# Substitutions in a minibinder against a bacterial SUF system Fe-S cluster assembly protein

The target was a bacterial SUF system Fe-S cluster assembly protein.

Target sequence: MTLKDQVIAALKRVYDPEMPVNIYELGLIYGLEVNAEGSVEIRMTLTAPNCPVAGTLPGDVERAARAVPGVSSVKLELTFDPPWSKDRMSEAAKLALGLEDIIPIARLRR

Starting binder sequence: SRAAIRRAERLKARHLRRARRYAGSPDFPRVAREIVDEVVRELGDDIDREILRWLRRARSPEAFEILLESAFNRYIRLQERRLAAQQ

Computed backbone of the complex, before any changes:
């Protein structure tokens, strides 16, 4: 399991306080780079620019990534370009919330 | 029943349109509370209690719309399972 995989697992434990879905499955992570030295760069968004959690959620994300053994530094950029939309949610998150009936192609090929 | 499912589908579309119409309005908090009160009356005890709890807490129009759609879809799915179980 790579260091990047461990960082992703940590991000999946972070929740938007308004949603019963972790921020990774919500599609709030626009970019994630992890280098050999353990330097982590995160580009993320919020569900809206004036979201009440703008003051806390980025800190939670940074803290979760920094807690992964082997991570030496974390740089986090908050961006709203492109704006977030629900289409960025993972298929698993959409299914869990009942937002989509689409079954992944792999399941249909029985 | 099939009538309950069709009614829920119409209510879902109506409430989602209302939420979207007011998403950028300073009236959104009031309209969202009105929608929740109406949905609770319309769906009764069959509304998913966990989704309702989240729906009541949602401040952003984006989260509210997602949770509102989820509440209706879970309700409809419950009615569909009950209908299938009667056959």
């Amino acid at each position: 399991m790579t260091l990047k995989d461990q960082v992703i697992a940590a991000l999946k434990r972070v929740y938007d306080p308004e949603m019963p879905v972790n921020i990774y499955e919500l599609g709030l992570i626009y970019g994630l780079e992890v280098n050999a030295e353990g330097s982590v760069e995160i580009r993320m968004t919020l569900t809206a620019p004036n979201c009440p959690v703008a003051g806390t959620l980025p800190g939670d994300v940074e803290r979760a990534a920094r807690a992964v053994p082997g991570v030496s530094s974390v740089k986090l950029e908050l961006t709203f370009d492109p704006p977030w939309s629900k289409d960025r949610m993972s298929e698993a998150a959409k299914l869990a919330l009942g937002l989509e009936d689409i079954i992944p192609i792999a399941r249909l090929r029985r | 029943s099939r009538a309950a499912i069709r009614r829920a589908e119409r209510l879902k579309a109506r409430h989602l349109r209302r939420a979207r119409r007011y998403a950028g309005s300073p009236d959104f908090p009031r309209v969202a509370r009105e929608i929740v009160d109406e949905v609770v009356r319309e769906l009764g005890d069959d509304i998913d209690r966990e989704i309702l709890r989240w729906l009541r807490r949602a401040r952003s129009p984006e989260a509210f719309e997602i949770l509102l759609e989820s509440a209706f879809n879970r309700y409809i799915r419950l009615q569909e399972r009950r209908l299938a179980a009667q056959q």

All structures and binding effects were computed, and none was tested by experiment.

## R20E and R59N

In the starting binder, the first baseline, Arg20 of helix 1 lay near the like-charged target Lys86, while loop residue Arg59 touched target Pro52 and hydrogen-bonded through its backbone to Glu18. Substituting both left predicted binding essentially unchanged, and the baseline stood. Glu20 found no stable partner, and Asn59 kept only the backbone bond, suggesting that the Pro52 contact mattered little.

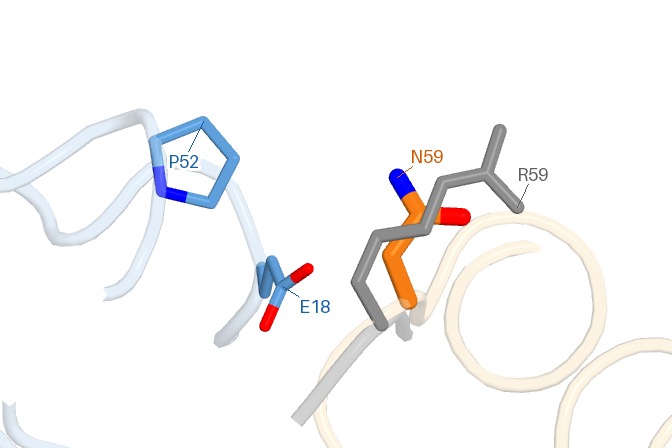
R59N beside target Glu18 and Pro52, with the old side chain in gray, the new in orange and target residues in blue. In every panel, a dashed line is a polar contact in that particular model; only those that persist from model to model count as bonds in the text.

## A19V and A32K

Binder Ala19 in helix 1 and Ala32 in helix 2 had no lasting contact with the target. The calculation was indifferent to this mutant, which was set aside. Neither new side chain engaged the target, probably explaining the result.

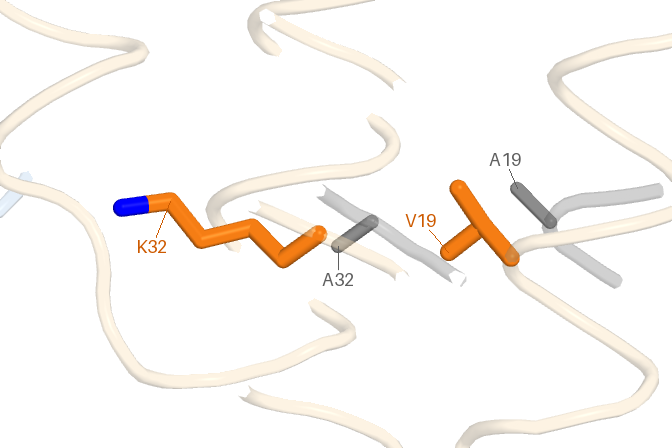
A19V and A32K, with no target residue near enough to draw.

## W54M and E62F

Binder Trp54 in helix 3 rested against target Glu18, Met19 and Pro20, whereas Glu62 in helix 4 grazed target Thr47, Ala48 and Trp84. Predicted binding was weaker for the mutant. Met54 kept the same partners and Phe62 lay against target Thr47, Trp84 and Lys86, but binder Ser60 lost its side-chain bond to target Glu18. Methionine may have covered the loop less well than a broad indole ring, or phenylalanine may have fitted poorly.

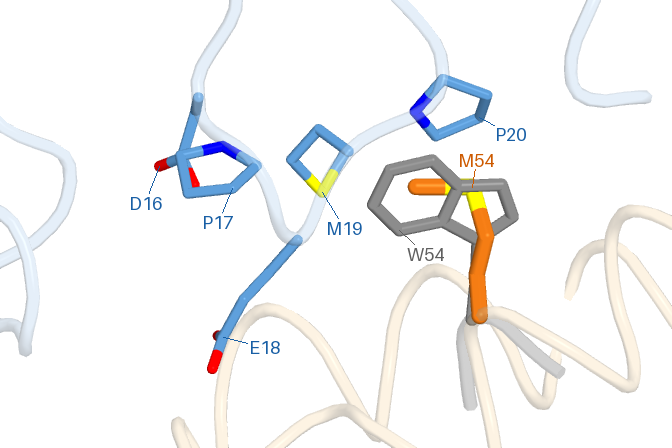
W54M beside the target segment from Asp16 to Pro20.

## R6E and A63N

Binder Arg6 in helix 1 had no stable partner, and Ala63 in helix 4 touched target Glu18. The predicted effect was positive, and this mutant became the baseline. Asn63 hydrogen-bonded to target Glu18 and Thr47 and packed against Glu18 and Met19, although binder Ser60 lost its side-chain bond. As Glu6 remained unengaged, the likelier source of the gain was the compact amide, which can both donate and accept hydrogen bonds.

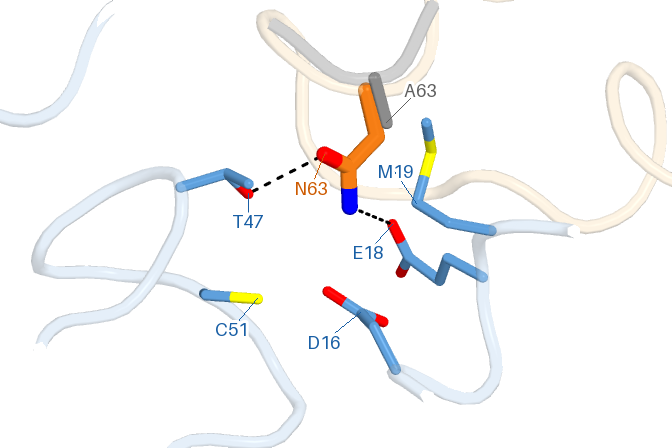
A63N among target Asp16, Glu18, Met19, Thr47 and Cys51.

## R57Y and N63F

Binder Arg57 in helix 3 bonded to the backbone of target Pro17, and Asn63 bridged target Glu18 and Thr47. Replacing both with aromatics was strongly disfavored by the calculation. Tyr57 merely brushed target Glu18, while Phe63 touched target Asp16, Glu18, Met19, Leu26 and Thr47. Wider contact apparently could not repay the lost hydrogen bonds.

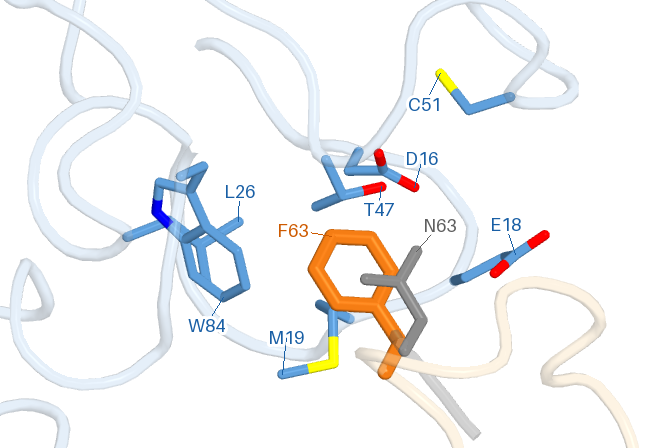
N63F with target Asp16, Glu18, Met19, Leu26 and Thr47.

## N63R and R77H

This mutant replaced the binder's hydrogen-bonding Asn63 and, further along helix 4, Arg77, which skimmed target Gly98 and Glu100. Predicted binding was far weaker. Arg63 nevertheless formed salt bridges with target Asp16 and Glu18 and a bond to Thr47, and His77 still skimmed target Gly98. These contacts did not explain the loss, though arginine may have been too bulky at position 63.

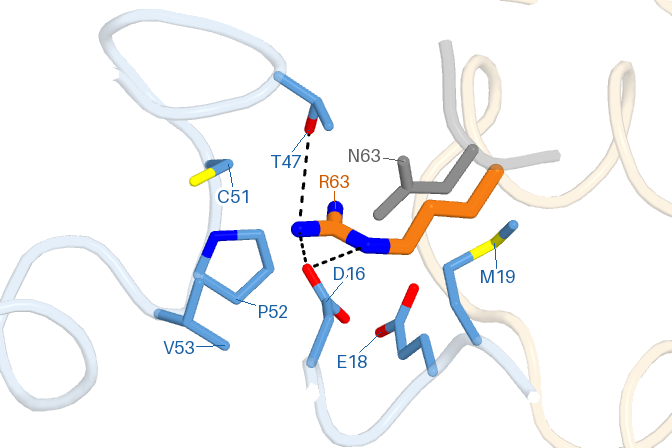
N63R with target Asp16, Glu18, Met19 and Thr47.

## A58L and I66V

Binder loop residue Ala58 scarcely reached target Glu18, while Ile66 in helix 4 sat against target Met19 and Trp84. The pair had a large negative predicted effect. Leu58 stayed marginal, Val66 lost target Trp84, and binder Arg59 lost its backbone bond to target Glu18. Valine may have underfilled a hydrophobic site, or leucine may have disturbed the loop.

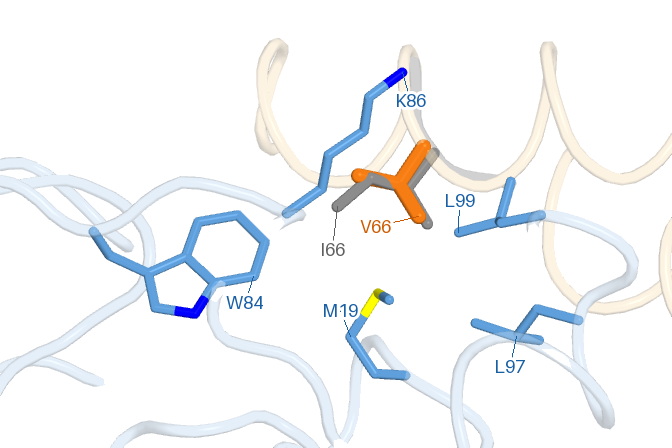
I66V with target Met19, Trp84, Lys86, Leu97 and Leu99.

## I51T and S60N

Binder Ile51 in helix 3 made no persistent contact, and loop residue Ser60 bonded through its backbone to target Glu18. The calculation favored the mutant, and both substitutions were carried forward. Asn60 kept that bond, added another to target Thr47 and touched Cys51, while Thr51 remained uninvolved. The longer reach of asparagine plausibly helped it engage two target loops together.

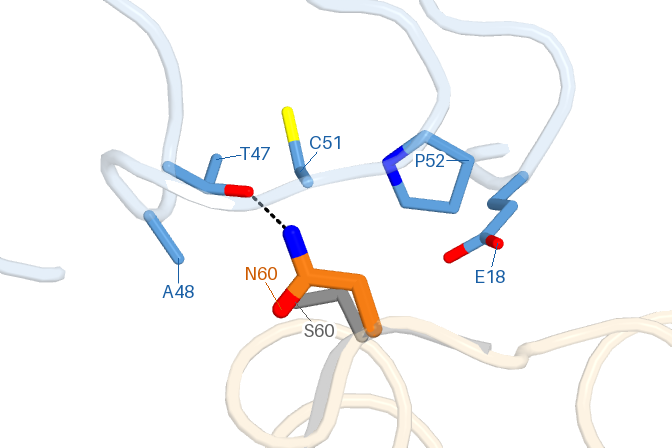
S60N with target Glu18, Thr47, Ala48, Cys51 and Pro52.

## R59M and I66Q

In the new baseline, binder Arg59 made its backbone bond to target Glu18, and Ile66 contacted target Met19, Trp84 and Leu99. Predicted binding fell sharply on substitution. The mutant could not be placed reliably on the target, so its contacts were unknown. A polar glutamine facing a hydrophobic patch was one possible cause.

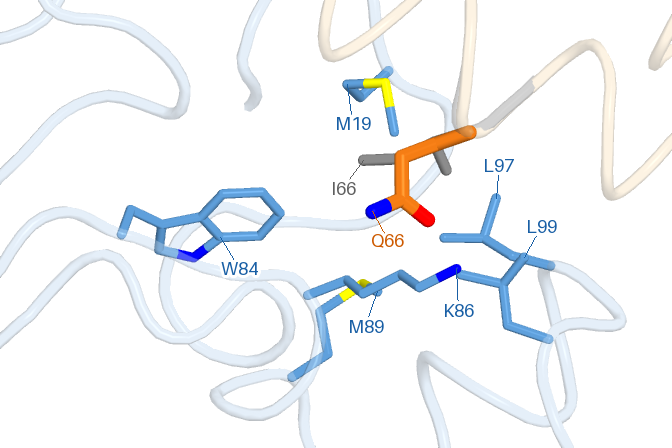
I66Q, overlaid on the earlier design's pose, with target Met19, Trp84, Met89, Leu97 and Leu99.

## N63V and R74I

Binder Asn63 now bonded to target Asp16, Glu18 and Thr47, and Arg74 in helix 4 to the backbone of target Ala96. This mutant was heavily disfavored. Val63 touched target Glu18, Met19 and Thr47 without hydrogen bonding, and Ile74 had no stable partner. Binder Ile66 also lost target Met19. Leaving polar groups unpaired around valine was a likely cost.

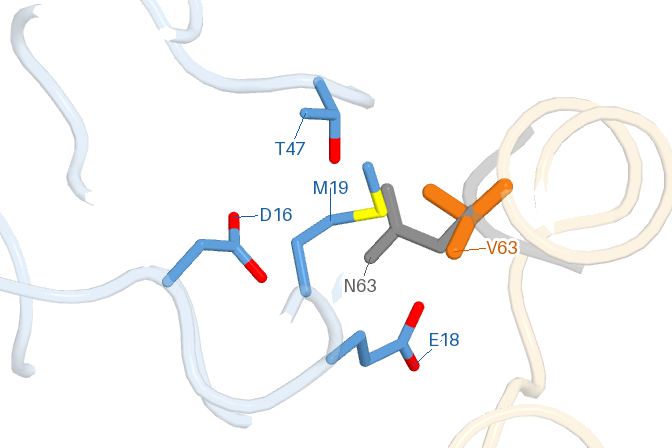
N63V with target Asp16, Glu18, Met19 and Thr47.

## R57G and R74N

Binder Arg57 and Arg74 bonded to the target backbone at Pro17 and Ala96, respectively. Replacing them had a neutral predicted effect, and the baseline was retained. Gly57 only grazed target Glu18, and Asn74 made no lasting contact. Both bonds thus seemed dispensable, which pointed to valine as the main liability in the preceding mutant.

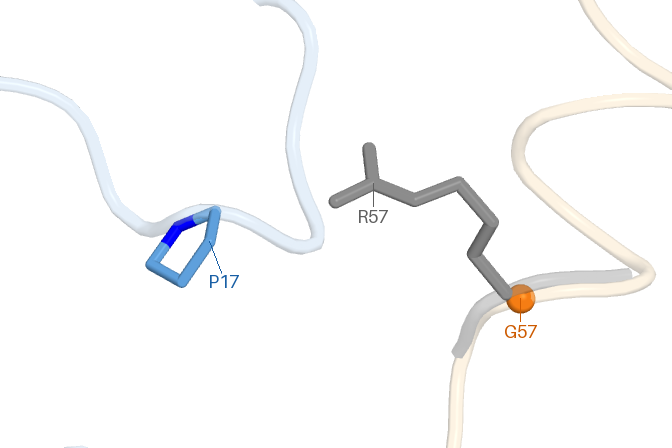
R57G beside target Pro17.

## N60E and E80I

Binder Asn60 contacted target Glu18, Thr47 and Cys51, while Glu80, late in helix 4, had no stable partner. Predicted binding stayed about level, and neither substitution was kept. Glu60 lost the bond to target Thr47 but retained the other partners, Ile80 met target Leu108, and binder helix 1 reached target Ile105. Gains and losses may have cancelled.

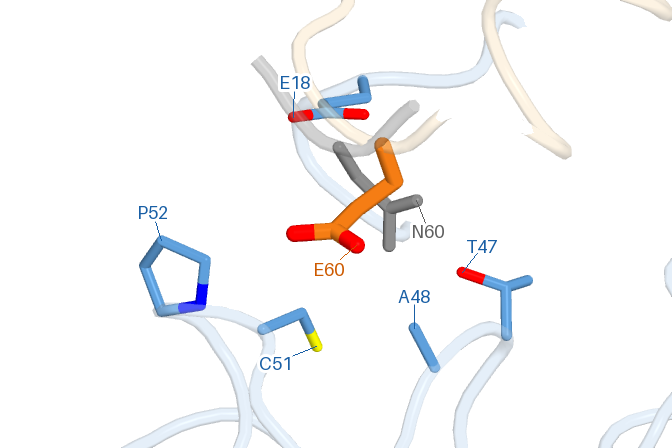
N60E with target Glu18, Thr47, Ala48, Cys51 and Pro52.

## R59P and N63T

Both binder residues hydrogen-bonded to target Glu18, Arg59 through its backbone and Asn63 as part of its network with target Asp16 and Thr47. The predicted effect was strongly negative. Pro59 only rested on target Glu18, Thr63 lay against target Met19 and Thr47 without bonding, and binder Asn60 lost its backbone bond. Proline lacks a backbone NH and threonine is shorter than asparagine, so either could have undone the network.

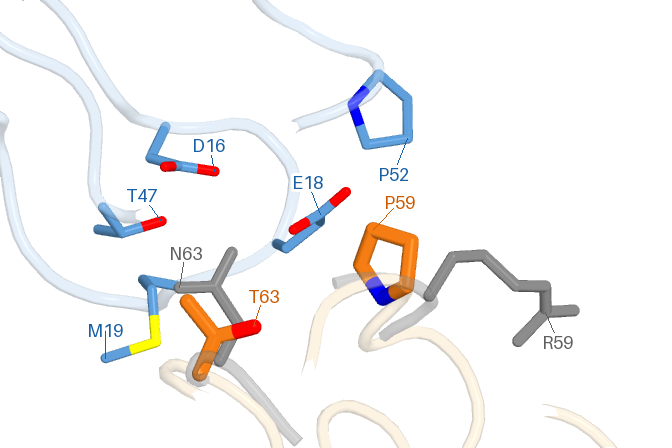
N63T and R59P with target Asp16, Glu18, Met19, Thr47 and Pro52.

## W54I and L67W

Binder Trp54 and, in helix 4, Leu67 both covered target Met19 and Pro20, with Trp54 also reaching target Glu18. The mutant's predicted binding was much weaker. No dependable bound arrangement emerged. Shrinking one side chain while enlarging the other may have spoiled the fit around this target loop.

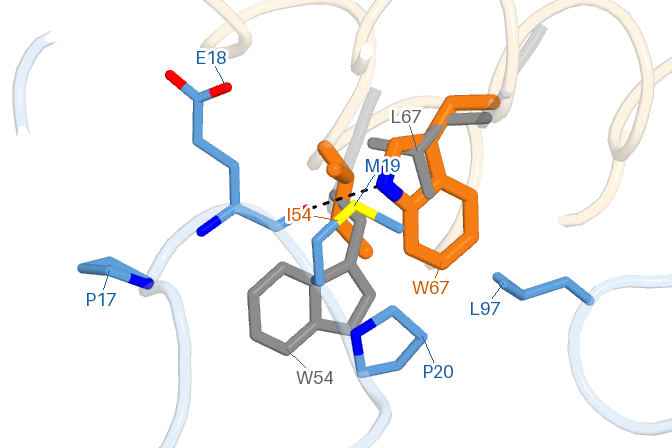
L67W and W54I with target Pro17, Glu18, Met19, Pro20 and Leu97.

## E62I and E80L

Binder Glu62 lay against target Thr47 and Trp84, and Glu80 still lacked a partner. Predicted binding was stronger, making this mutant the baseline. Ile62 kept both contacts, Leu80 lightly touched target Ile102, Ile105 and Leu108, and binder Arg2, Ile5 and Glu6 gained contact with target Ile105, although a few contacts elsewhere lapsed. Both substitutions put aliphatic groups in place of charges near nonpolar surfaces, so either could have contributed.

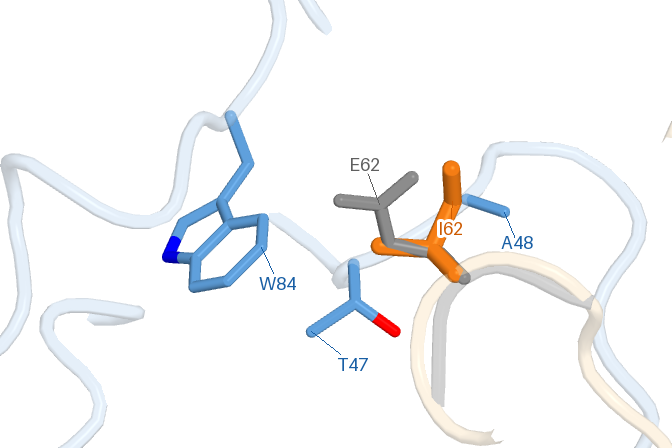
E62I with target Thr47, Ala48 and Trp84.

## W54K and N63S

Binder Trp54 still spanned target Glu18 to Pro20, and Asn63 bonded to target Asp16, Glu18 and Thr47. The calculation disfavored their replacement. Lys54 bonded to the backbone of target Pro17 and touched Pro20, while Ser63 reached only target Glu18. Binder positions 54, 63 and 67 all lost target Met19, suggesting that poorer packing accompanied the thinner hydrogen bonding.

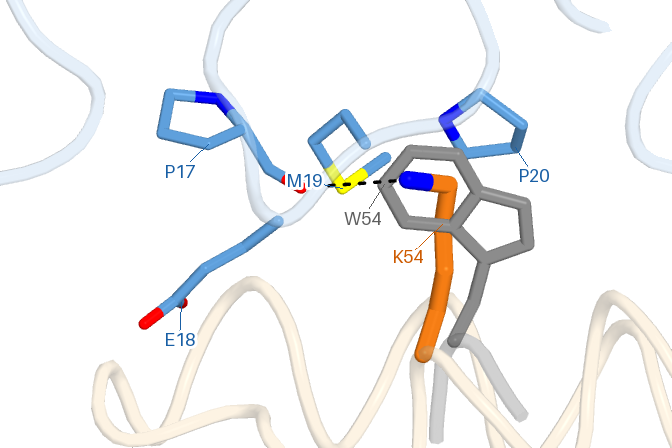
W54K with target Pro17, Glu18, Met19 and Pro20.

## D37R and R74K

Binder Asp37 in helix 2 had no lasting contact, and Arg74 bonded to the backbone of target Ala96. No appreciable change in binding was predicted, so the baseline remained. Arg37 stayed unengaged, and Lys74 exchanged the bond for contact with target Leu97, again suggesting a tolerant position.

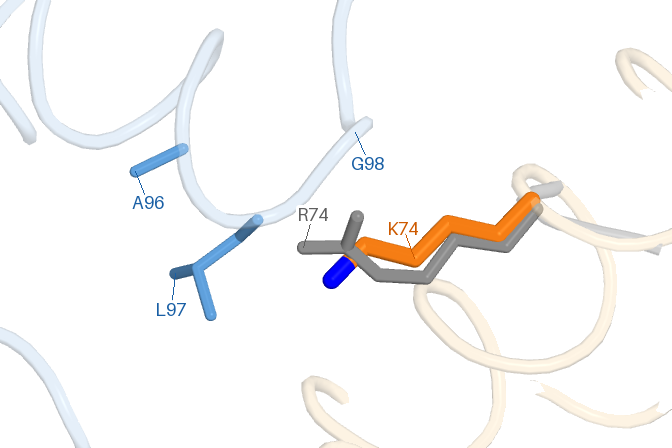
R74K with target Ala96, Leu97 and Gly98.

## N60Y and R77Y

Binder Asn60 linked target Glu18, Thr47 and Cys51. In this baseline, binder Arg77 bonded to the backbones of target Gly98 and Glu100, formed a salt bridge with Glu100 and touched Ile102. Two tyrosines made predicted binding far weaker. Tyr60 lay against target Glu18, Cys51 and Pro52 without the Thr47 bond, Tyr77 touched only target Pro104, and helix 1 lost contacts with target Ile105. Since the Thr47 bond had been lost without net penalty in the N60E mutant, removing the arginine network was perhaps the larger cost, though bulk at position 60 could also have mattered.

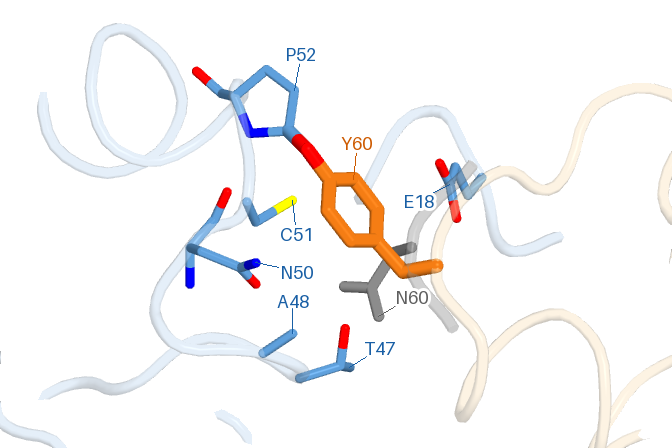
N60Y with target Glu18, Thr47, Cys51 and Pro52.

## The final design and the target's preferences

The best design combined R6E, I51T, S60N, E62I, A63N and E80L. Its interface was modelled confidently, and its predicted binding was much stronger than that of the starting binder.

Final binder sequence: SRAAIERAERLKARHLRRARRYAGSPDFPRVAREIVDEVVRELGDDIDRETLRWLRRARNPINFEILLESAFNRYIRLQLRRLAAQQ

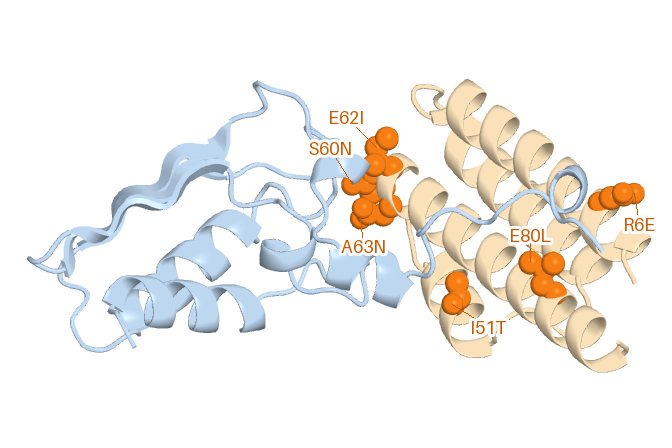
The final complex, with the target in pale blue, the binder in pale orange and side chains that differ from the start as orange spheres.

Because substitutions came in pairs, preferences at single positions remained inferences. The predictions favored compact polar side chains facing target Asp16, Glu18 and Thr47: asparagine at binder position 63 above all, asparagine less strictly at 60, and a backbone at 59 and 60 able to bond to target Glu18. Around this polar center, they favored hydrophobic cover of target Met19, Pro20 and Trp84 by binder Trp54, Ile62, Ile66 and Leu67. Further along, the favored design placed binder Arg77 against target Gly98 and Glu100, with Leu80 and helix 1 near target Ile105.

Binder positions 57 and 74 appeared tolerant, and changes away from the interface offered no evident gain. The calculations disfavored mutants with bulky, branched or undersized replacements for Asn63, a shorter or polar residue at 66, proline at 59, or the loss of Trp54 or Arg77, even when new contacts formed.